The patch of target that this binder covers is a mixed surface: a greasy stretch of helix with acidic residues at its edge, the end of a strand, and a loop that offers its backbone for hydrogen bonds. The target is a DUF5615 domain-containing protein from Phyllobacteriaceae, and the binder is a nanobody (VHH), whose three variable loops (CDRs) and part of its framework lie against that patch. Every structure and every change in binding described here comes from a computational model's forecast; none was observed in an experiment.

The target sequence, possibly one domain of the protein: MRYLVDECLGHSIVRNLREAGHDVKWVGESSGGIPDEMVLAWSVDENRILLTQDFDFGELIFGRGYHAIGVVIIQIADFSGSWEEIAAATMKRLADLQQGFAGHLTVFGRDRVKSRSLPAL

The starting nanobody sequence: QVQLQESGGGLVQAGGSLRLSCAASGSTSSIIASGWYRQAPGKEREFVAAIMRSGLTLYADSVKGRFTISRDNAKNTVYLQMNSLKPEDTAVYYCAVLADLGRWYMYWGQGTQVTVSS

Computed backbone of the complex, before any changes:
């Protein structure tokens, strides 16, 4: 998969995604904040699924009509353990769900998933 | 490093037009996205338009059909053509660029005032 990972997702998730052979860019490799509109536009321009914890991306898409390839909101608070354990559990969920990411806003936690089709381009 | 110089703001009657310019200098080959934000008095800064390295454009709903973002790569300059201006478009307009300099950097211009009179 081709991913853009938002700043709020930890370094461990980025590392595990790269080790699994995904093409990953990470907003956390920035020297300052990047506005959400620019993050979203960047994901579209590079044909990347956006991974984030931030529900504000839902407002950008459904409330303000911005485009996305696919957006995944990960409810990290649903997971427990060390950062490494959270990353491993998240990676298992991503692998199980990833075929449904394109064209959707997907919200998942430890035990649940909800998916909503993105507006047509 | 990237430096931005905005120009083209001013006072205009409703229904009129302005063109904003943002000239970039320094490490301009590192720019992967350019855009415009605006901030009206007492309001939060809001997105207006962006143009990506590939040429993909993105617009806020409030400006679609009225504003056009474009780029002249030879001059390292991004333009915002603003047509059918409304009093609600009155704001300070900020140029913004996203650059890849080994890390991701967001650069902002100083802002240019646009005032649309009724």
């Amino acid at each position: 998969m081709r991913y853009l990972v938002d700043e709020c997702l930890g370094h461990s998730i980025v590392r595990n995604l790269r080790e699994a052979g995904h093409d990953v860019k990470w907003v956390g490799e920035s020297s300052g904040g990047i506005p959400d509109e620019m993050v979203l536009a960047w994901s579209v321009d590079e044909n990347r699924i956006l991974l984030t914890q931030d529900f504000d991306f839902g407002e950008l898409i459904f409330g303000r009509g911005y485009h996305a390839i696919g957006v995944v909101i990960i409810q990290i608070a649903d997971f427990s353990g060390s950062w490494e354990e959270i990353a491993a559990a998240t990676m298992k969920r991503l692998a199980d769900l990833q075929q449904g990411f394109a064209g959707h806003l997907t919200v998942f936690g430890r035990d649940r998933v909800k998916s909503r089709s993105l507006p047509a381009l | 490093q990237v430096q931005l110089q905005e120009s083209g703001g001013g006072l205009v009657q409703a229904g009129g037009s302005l063109r904003l310019s943002c000239a970039a200098s320094g490490s301009t080959s590192s720019i992967i996205a350019s855009g415009w934000y605006r901030q009206a008095p007492g309001k939060e800064r809001e997105f207006v338009a962006a143009i990506m390295r590939s040429g993909l454009t993105l617009y806020a709903d409030s400006v679609k059909g009225r504003f056009t973002i474009s780029r002249d790569n030879a001059k390292n300059t991004v333009y915002l053509q603003m047509n059918s201006l409304k009093p609600e478009d009155t704001a300070v307009y900020y140029c913004a660029v996203l650059a890849d300099l080994g890390r991701w950097y967001m650069y902002w211009g100083q802002g240019t005032q646009v005032t649309v009179s009724s």

Numbering simply counts along each chain shown, so it is not a standard antibody scheme.

On the target, the helix supplies Glu37, Met38, Ala41, Trp42, Val44 and Asp45, the strand supplies Lys25 and Trp26, and the loops supply Glu29 to Pro35 and Tyr66. In the starting model, the binder's CDR2 lies along the helix, with Met52 on Ala41, Trp42 and Asp45. Its CDR3 covers the loop and strand, where Trp104 pairs backbone to backbone with Glu29 and Ser31. The starting design is the first current lead.

## Step 1: Arg53 to Lys

What happens when one positive side chain in CDR2 replaces another? The binder's Arg53 sits at the edge of the interface, just grazing the target's Asp45.

Prediction: the edit is predicted to leave binding about unchanged, and the current lead stays. Lys53 makes the same light contact with Asp45, probably because the positive charge is kept.

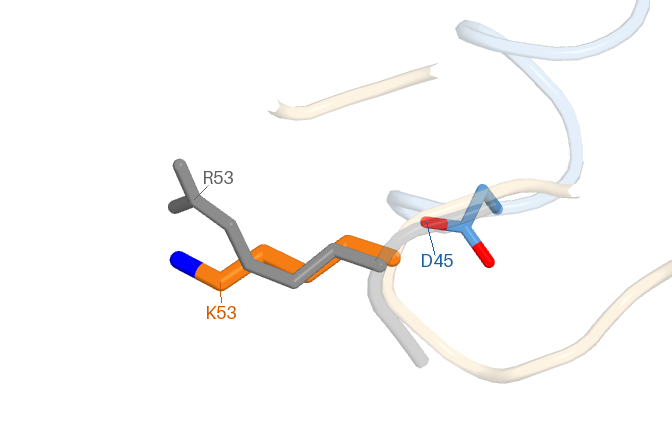
Close-up of Arg53 to Lys, with the old side chain gray, the new one orange and the target's Asp45 blue. Each close-up shows one of several predicted models, with close polar atoms joined by dashes; the description keeps to bonds found in a majority of the models.

## Step 2: Leu58 to Trp

How much room is there beside the target's Tyr66? The binder's Leu58, at the end of CDR2, packs against Ala41 and Tyr66.

Prediction: the edit is predicted to impair binding, so the current lead is kept. The model cannot place this variant with confidence, so no new contacts can be read from it. The much larger Trp may simply fit poorly, but that is a guess from size alone.

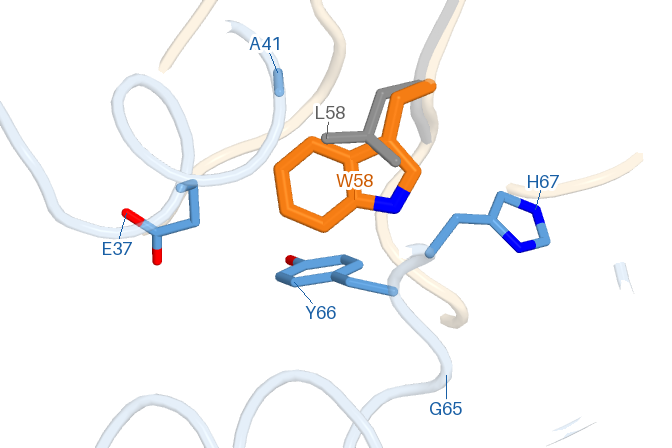
Leu58 to Trp, with the variant laid onto the earlier design's pose, near the target's Glu37, Ala41, Gly65, Tyr66 and His67.

## Step 3: Ala50 to Ile

What does a larger greasy side chain do in the middle of the helix contact? The binder's Ala50, in CDR2, only brushes the target's Met38.

Prediction: this edit is predicted to improve binding, and the design carrying Ile50 becomes the current lead. Ile50 packs on Glu37, Met38 and Ala41, while neighboring Leu58 gives up its contact with Ala41. The likely gain is extra hydrophobic burial against the helix.

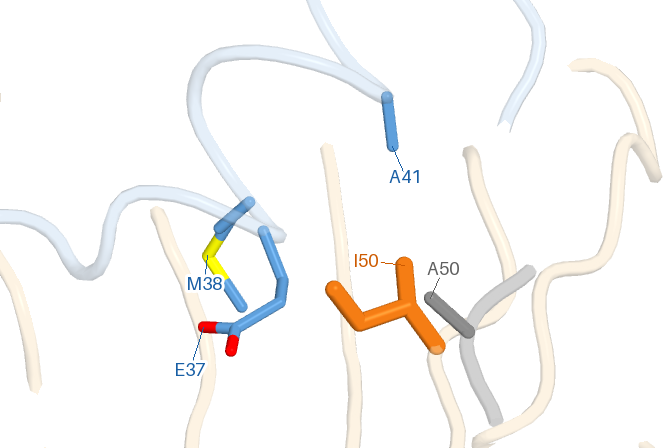
Close-up of Ala50 to Ile, with the target's Glu37, Met38 and Ala41.

## Step 4: Tyr59 to Ser and Tyr105 to Phe

Do two tyrosines need their particular chemistry? The binder's Tyr59, in CDR2, lightly touches the target's Tyr66, and Tyr105, in CDR3, packs on Ser31. Both edits are made together.

Prediction: binding is predicted to stay about the same, and the current lead does not change. Ser59 still grazes Tyr66 and Phe105 still covers Ser31, while Trp104 picks up Ile34. Since Phe keeps the ring and drops only the hydroxyl, that hydroxyl probably matters little, though two small effects could also cancel.

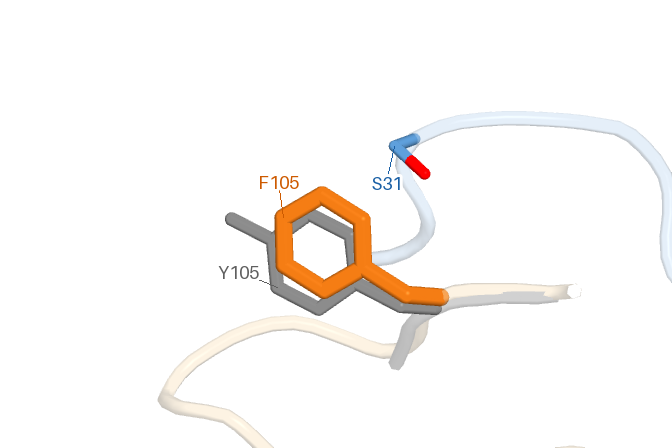
Close-up of Tyr105 to Phe, with the target's Ser31.

## Step 5: Ile50 to Phe

If Ile fills the space over the helix, what does an aromatic ring do there? In the current lead, Ile50 packs on Glu37, Met38 and Ala41.

Prediction: the edit is predicted to impair binding by a large margin, and Ile50 stays in the current lead. Phe50 keeps Glu37 and Met38 but loses Ala41. Farther off, Trp104 loses its backbone pairing with Glu29 and Trp108 leaves Pro35, although the Arg103 side chain gains a hydrogen bond to the backbone of Glu29. The ring is probably too bulky for this spot.

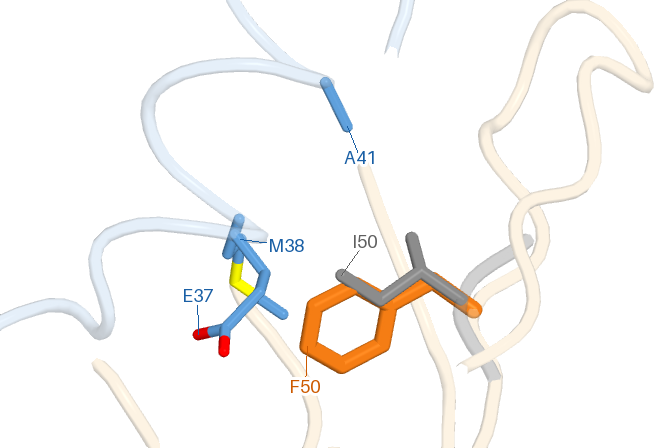
Close-up of Ile50 to Phe, with the target's Glu37, Met38 and Ala41.

## Step 6: Leu98 to Ser and Tyr105 to Gly

What do two CDR3 side chains contribute when both are cut back? The binder's Leu98 packs on the target's Ile34, Met38 and Trp42, and Tyr105 packs on Ser31.

Prediction: together the edits are predicted to impair binding, and the current lead holds. Ser98 reaches only Met38, and Gly105 just skims Ser31 and Ile34. Ala33 also leaves Met38, and Trp104 loses its side-chain hydrogen bond to the backbone of Trp26 and its backbone pairing with Glu29. Lost hydrophobic surface is a likely cause, but the pair cannot show which edit costs more.

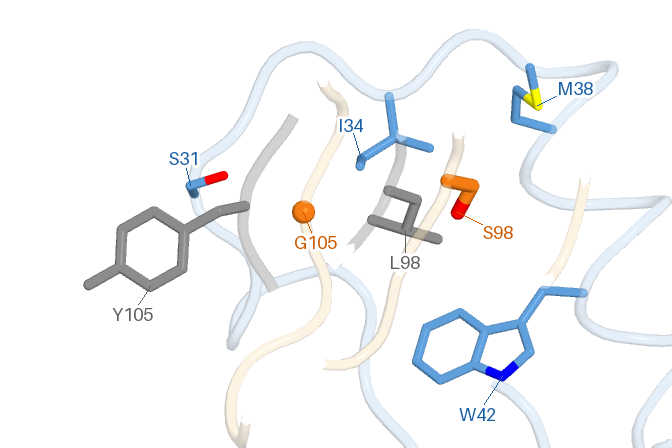
Close-up of Leu98 to Ser and Tyr105 to Gly, with the target's Ser31, Ile34, Met38 and Trp42.

## Step 7: Ile32 to Met

Does CDR1 need a branched side chain over the target's Trp42? That is where the binder's Ile32 packs.

Prediction: the edit is predicted to make little difference to binding, and the current lead remains. Met32 leaves Trp42 and only lightly meets Glu46. The contacts alone do not explain why this loss costs so little.

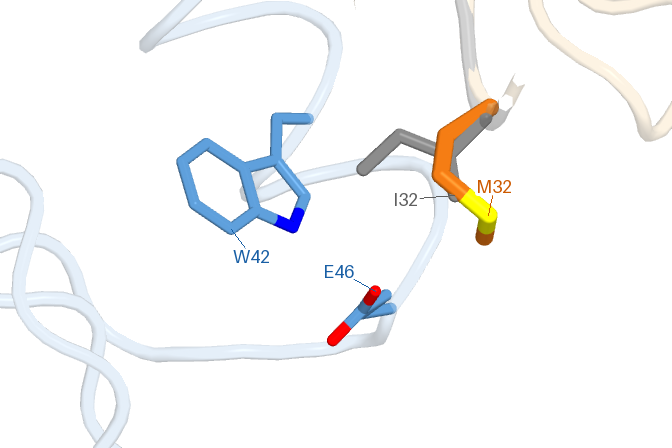
Close-up of Ile32 to Met, with the target's Trp42 and Glu46.

## Step 8: Ile50 to Thr

Is it the shape or the greasiness of residue 50 that counts? Thr is branched like Ile, but smaller and more polar. Ile50 packs on Glu37, Met38 and Ala41.

Prediction: the edit is predicted to impair binding greatly, and the current lead keeps Ile50. Thr50 has no lasting contact with the target. A shorter, more polar side chain is probably a poor partner for this greasy patch.

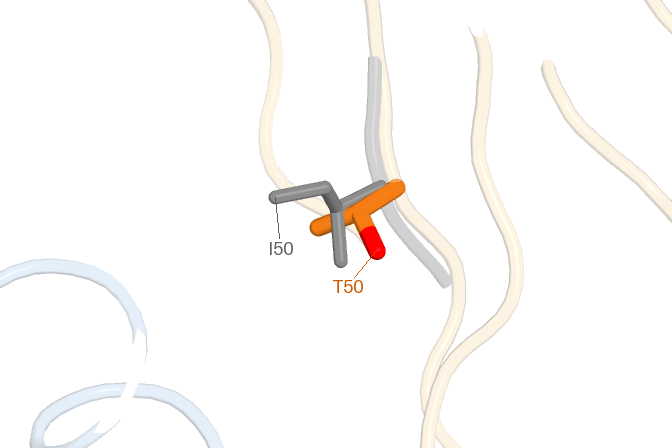
Ile50 to Thr, with the old binder laid onto the new pose and no target residue close enough to be drawn.

## Step 9: Met52 to Arg and Arg103 to Phe

What if a positive charge arrives in CDR2 while another leaves CDR3? The binder's Met52 packs on Ala41, Trp42 and Asp45. Arg103 packs on Glu29, and its side chain hydrogen-bonds to the backbone of Ser30.

Prediction: the pair is predicted to impair binding severely, so neither edit is carried forward. Arg52 touches Ala41, Val44 and Asp45 but not Trp42, and Phe103 packs on Glu29 and Ser30. There are gains, including a salt bridge from the binder's Asp100 to Lys25, but Leu56 leaves Val44 and Asp45, and Ala33 leaves Met38. Arg52 may be burying charge among hydrophobic residues, though this step cannot separate the two edits.

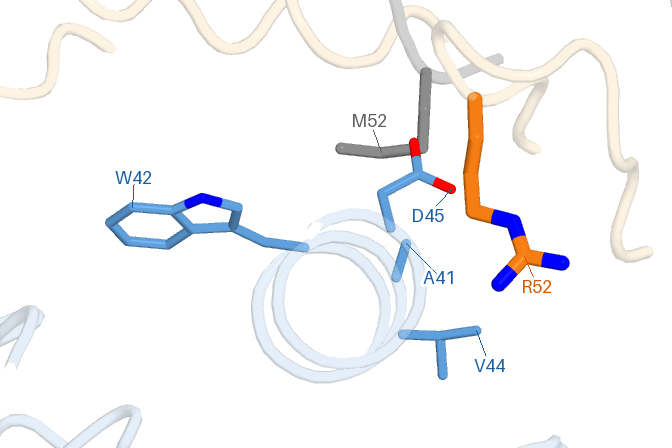
Close-up of Met52 to Arg, with the target's Ala41, Trp42, Val44 and Asp45.

## Step 10: Met52 to Ile

And if residue 52 stays greasy but changes shape? In the current lead, Met52 still covers Ala41, Trp42 and Asp45.

Prediction: binding is predicted to come out about level, and the current lead stands. Ile52 packs on Ala41, Val44 and Asp45. Arg53 gains a salt bridge and a backbone hydrogen bond with Asp45, while Ser54 loses its hydrogen bond there, Leu56 leaves Val44 and Ala33 leaves Met38. The gains and losses may roughly offset.

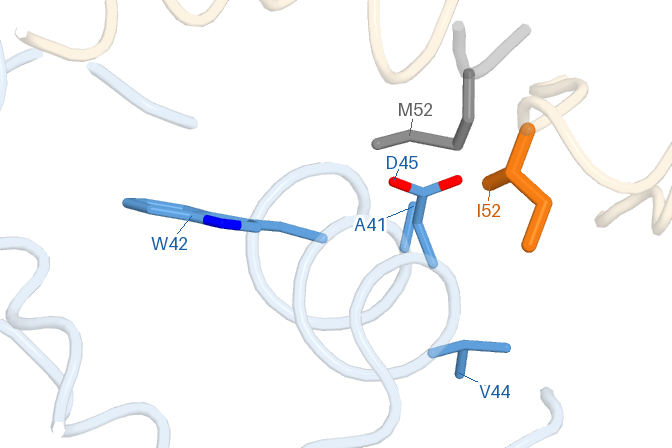
Close-up of Met52 to Ile, with the target's Ala41, Trp42, Val44 and Asp45.

## Step 11: Leu58 to Val and Arg103 to Phe

How does a slimmer residue 58 combine with an aromatic residue 103? The binder's Leu58 now packs only on Tyr66, while Arg103 packs on Glu29 and its side chain hydrogen-bonds to the backbone of Ser30.

Prediction: the pair is predicted to improve binding, and both edits enter the current lead. Val58 keeps Tyr66, Phe103 packs on Glu29 and Ser30, and the backbone of Met106 gains a hydrogen bond to Ser31. Phe103 may make up in packing what Arg103 gave in hydrogen bonding, but the credit cannot be divided.

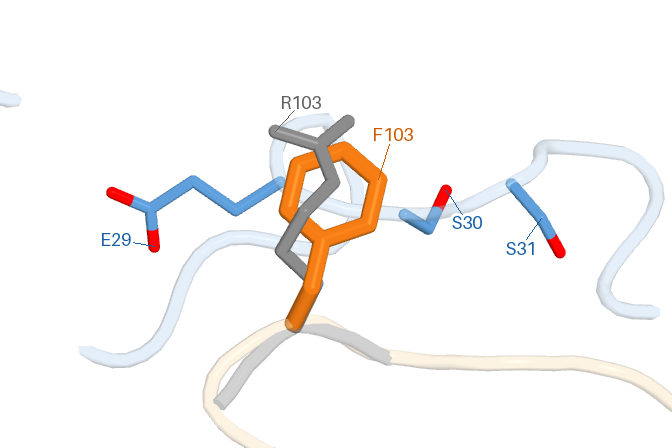
Close-up of Arg103 to Phe, with the target's Glu29, Ser30 and Ser31.

## Step 12: Ala96 to Tyr

What does a large side chain do at the base of CDR3? The binder's Ala96 only skims the target's Met38.

Prediction: the edit is predicted to impair binding by a wide margin, and the current lead keeps Ala96. Tyr96 does pack on Met38, but Met106 loses Pro35 and Met38, and Trp108 loses Pro35. The added bulk probably displaces its neighbors.

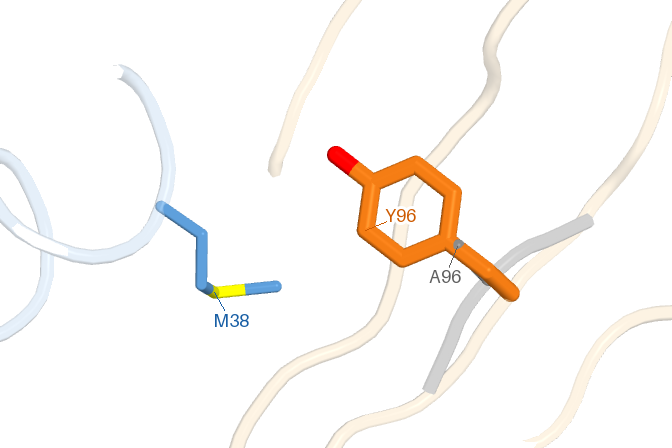
Close-up of Ala96 to Tyr, with the target's Met38.

## Step 13: Met106 to Phe

Can a ring stand in for a flexible chain beside the target's Pro35? Met106 packs on Ile34, Pro35 and Met38, and its backbone hydrogen-bonds to Ser31.

Prediction: no real change in binding is predicted, and the current lead keeps Met106. Phe106 retains all of those contacts and adds Gly33. Both side chains are large and hydrophobic, which probably explains the tie.

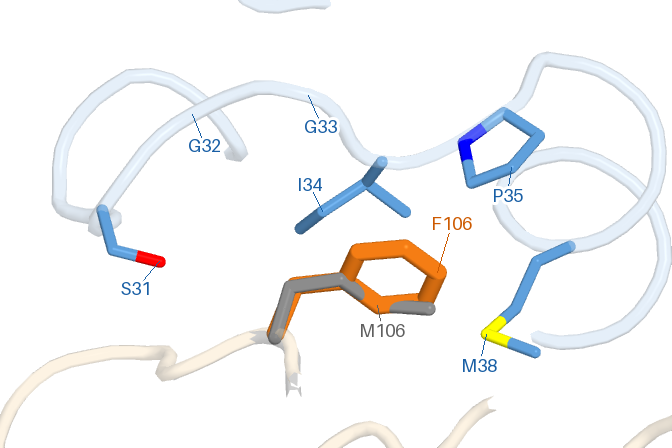
Close-up of Met106 to Phe, with the target's Ser31, Gly32, Gly33, Ile34, Pro35 and Met38.

## Step 14: Trp104 to Tyr

What happens when the most heavily engaged CDR3 side chain is exchanged for a smaller aromatic one? The binder's Trp104 packs on Lys25, Val27, Glu29, Ser30 and Trp42. Its side chain hydrogen-bonds to the backbone of Trp26, and its backbone pairs with Glu29 and Ser31.

Prediction: the edit is predicted to improve binding, and Tyr104 joins the current lead. The backbone pairing stays, as does packing on Glu29, Ser30 and Trp42, but the contacts with Lys25, Val27 and Trp26 go. A shorter contact list does not explain a gain, so the reason stays open.

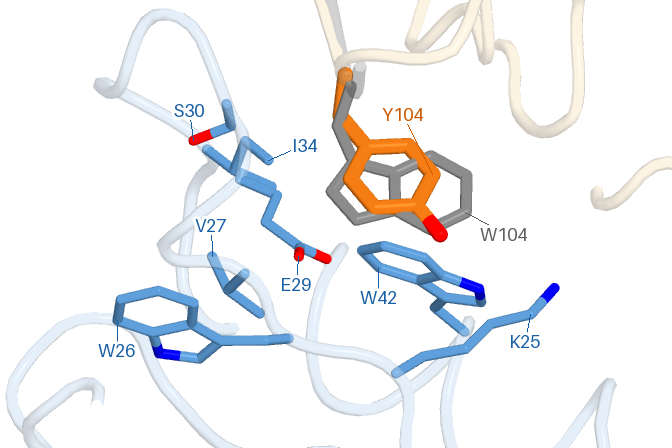
Close-up of Trp104 to Tyr, with the target's Lys25, Trp26, Val27, Glu29, Ser30, Ile34 and Trp42.

## Step 15: Ile50 to Trp

What of the largest side chain at residue 50? Ile50 still packs on Glu37, Met38 and Ala41.

Prediction: the edit is predicted to impair binding strongly, and the current lead is unchanged. Trp50 holds only Met38. Met52 gains Met38, but Met106 loses it along with the backbone hydrogen bond to Ser31, and Trp108 leaves Pro35. Excess size is again the likely problem.

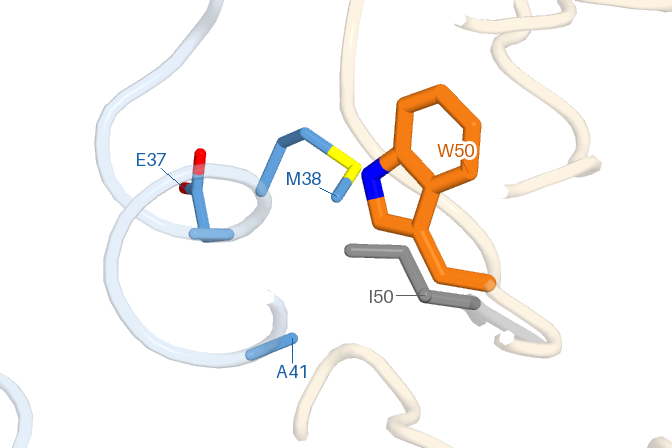
Close-up of Ile50 to Trp, with the target's Glu37, Met38 and Ala41.

## Step 16: Ile32 to Val and Met52 to Ile

What do two swaps among greasy residues do together? The binder's Ile32 packs on Trp42, and Met52 on Ala41, Trp42 and Asp45.

Prediction: the pair is predicted to leave binding much as it was, and the current lead stays. Val32 packs on Trp42 and Asp45, and Ile52 on Ala41, Val44 and Asp45. Arg53 again gains its salt bridge and backbone hydrogen bond with Asp45, while Ser54 loses its bond there, Leu56 leaves Val44 and Ala33 leaves Met38. Keeping both side chains hydrophobic probably limits the cost.

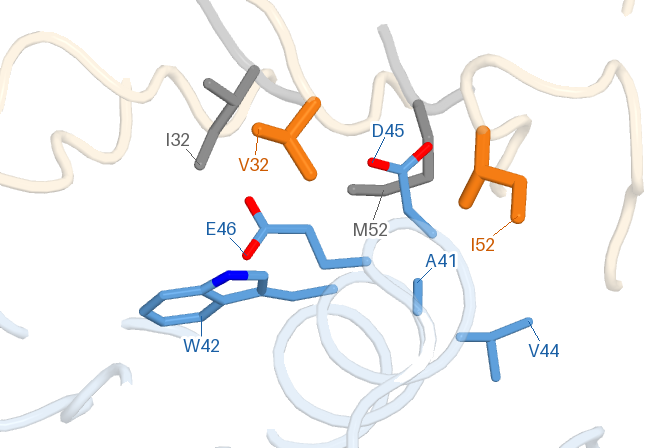
Close-up of Met52 to Ile and Ile32 to Val, with the target's Ala41, Trp42, Val44, Asp45 and Glu46.

## Step 17: Ile32 to Val and Tyr104 to Trp

How does Trp104 fare when it returns alongside Val32? Ile32 packs on Trp42. Tyr104 packs on Glu29, Ser30 and Trp42, with its backbone paired to Glu29 and Ser31.

Prediction: the two edits are predicted to impair binding heavily, and the current lead keeps Ile32 and Tyr104. Trp104 regains Lys25 and keeps the backbone pairing, but Val32 has no lasting contact. Val32 was tolerated beside Ile52, so Trp104 is the likelier burden, though neither edit is tested alone here.

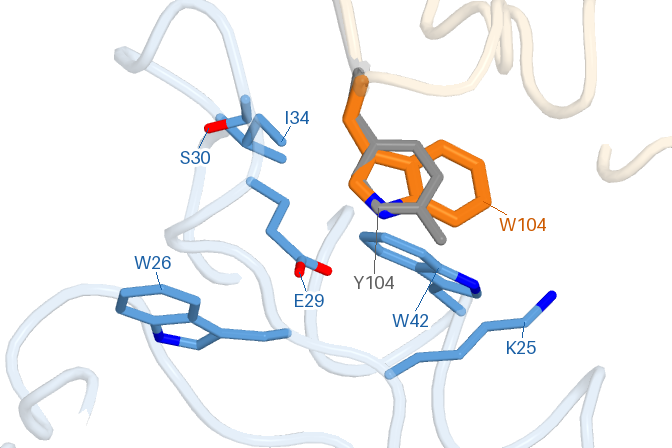
Close-up of Tyr104 to Trp, with the target's Lys25, Trp26, Glu29, Ser30, Ile34 and Trp42.

## Step 18: Leu98 to Val

How much does one carbon matter at residue 98? The binder's Leu98 packs on Ile34, Met38 and Trp42.

Prediction: the edit is predicted to impair binding, and the current lead keeps Leu98. Val98 holds only Ile34, and Ala33 loses Met38 as well. The shorter side chain probably cannot cover the same hydrophobic surface.

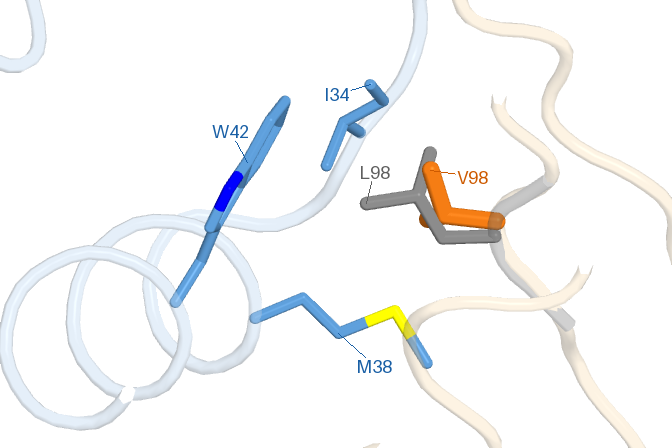
Close-up of Leu98 to Val, with the target's Ile34, Met38 and Trp42.

## The final design

The best design carries four edits to the start: Ala50 to Ile, Leu58 to Val, Arg103 to Phe and Trp104 to Tyr. It is predicted to bind far better than the starting nanobody, and the model is confident of its interface.

The final nanobody sequence: QVQLQESGGGLVQAGGSLRLSCAASGSTSSIIASGWYRQAPGKEREFVAIIMRSGLTVYADSVKGRFTISRDNAKNTVYLQMNSLKPEDTAVYYCAVLADLGFYYMYWGQGTQVTVSS

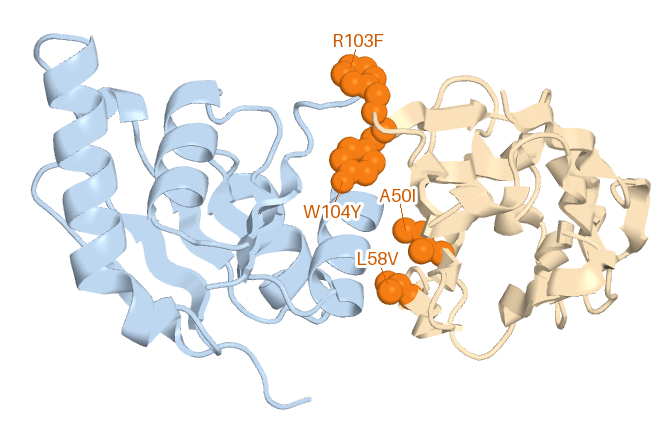
The whole final complex, with the target pale blue, the binder pale orange and the side chains that differ from the start as orange spheres.

## What this target wants from a binder

Which positions carry the interface? The predictions point first to residue 50, facing Glu37, Met38 and Ala41. They favor Ile there over the smaller Ala and Thr and the bulkier Phe and Trp. Residue 98 favors Leu, which spans Ile34, Met38 and Trp42; Val does worse, as does Ser when paired with Gly105.

At residue 104, Tyr is favored over Trp, with its backbone paired to Glu29 and Ser31, although the contacts do not say why. Phe103 and Val58 are favored as a pair, so their separate worth is unknown, while Trp58 looks unfavorable.

Where is there freedom? Residue 52 accepts Met or Ile over the helix, and residue 106 accepts Met or Phe near Pro35. Residue 32 tolerates Ile or Met, and Val in one of two pairings. Residue 53 works with either Arg or Lys near Asp45.

What should be avoided? The predictions warn against bulk at residues 50, 58 and 96, and against polar or shortened side chains facing the greasy part of the helix. Arg52 is also suspect, since it fails alongside Phe103, which does well in another pairing. Above all, counting contacts is not enough: Tyr96 gains one and is predicted to do far worse, while Tyr104 gives several up and is predicted to do better.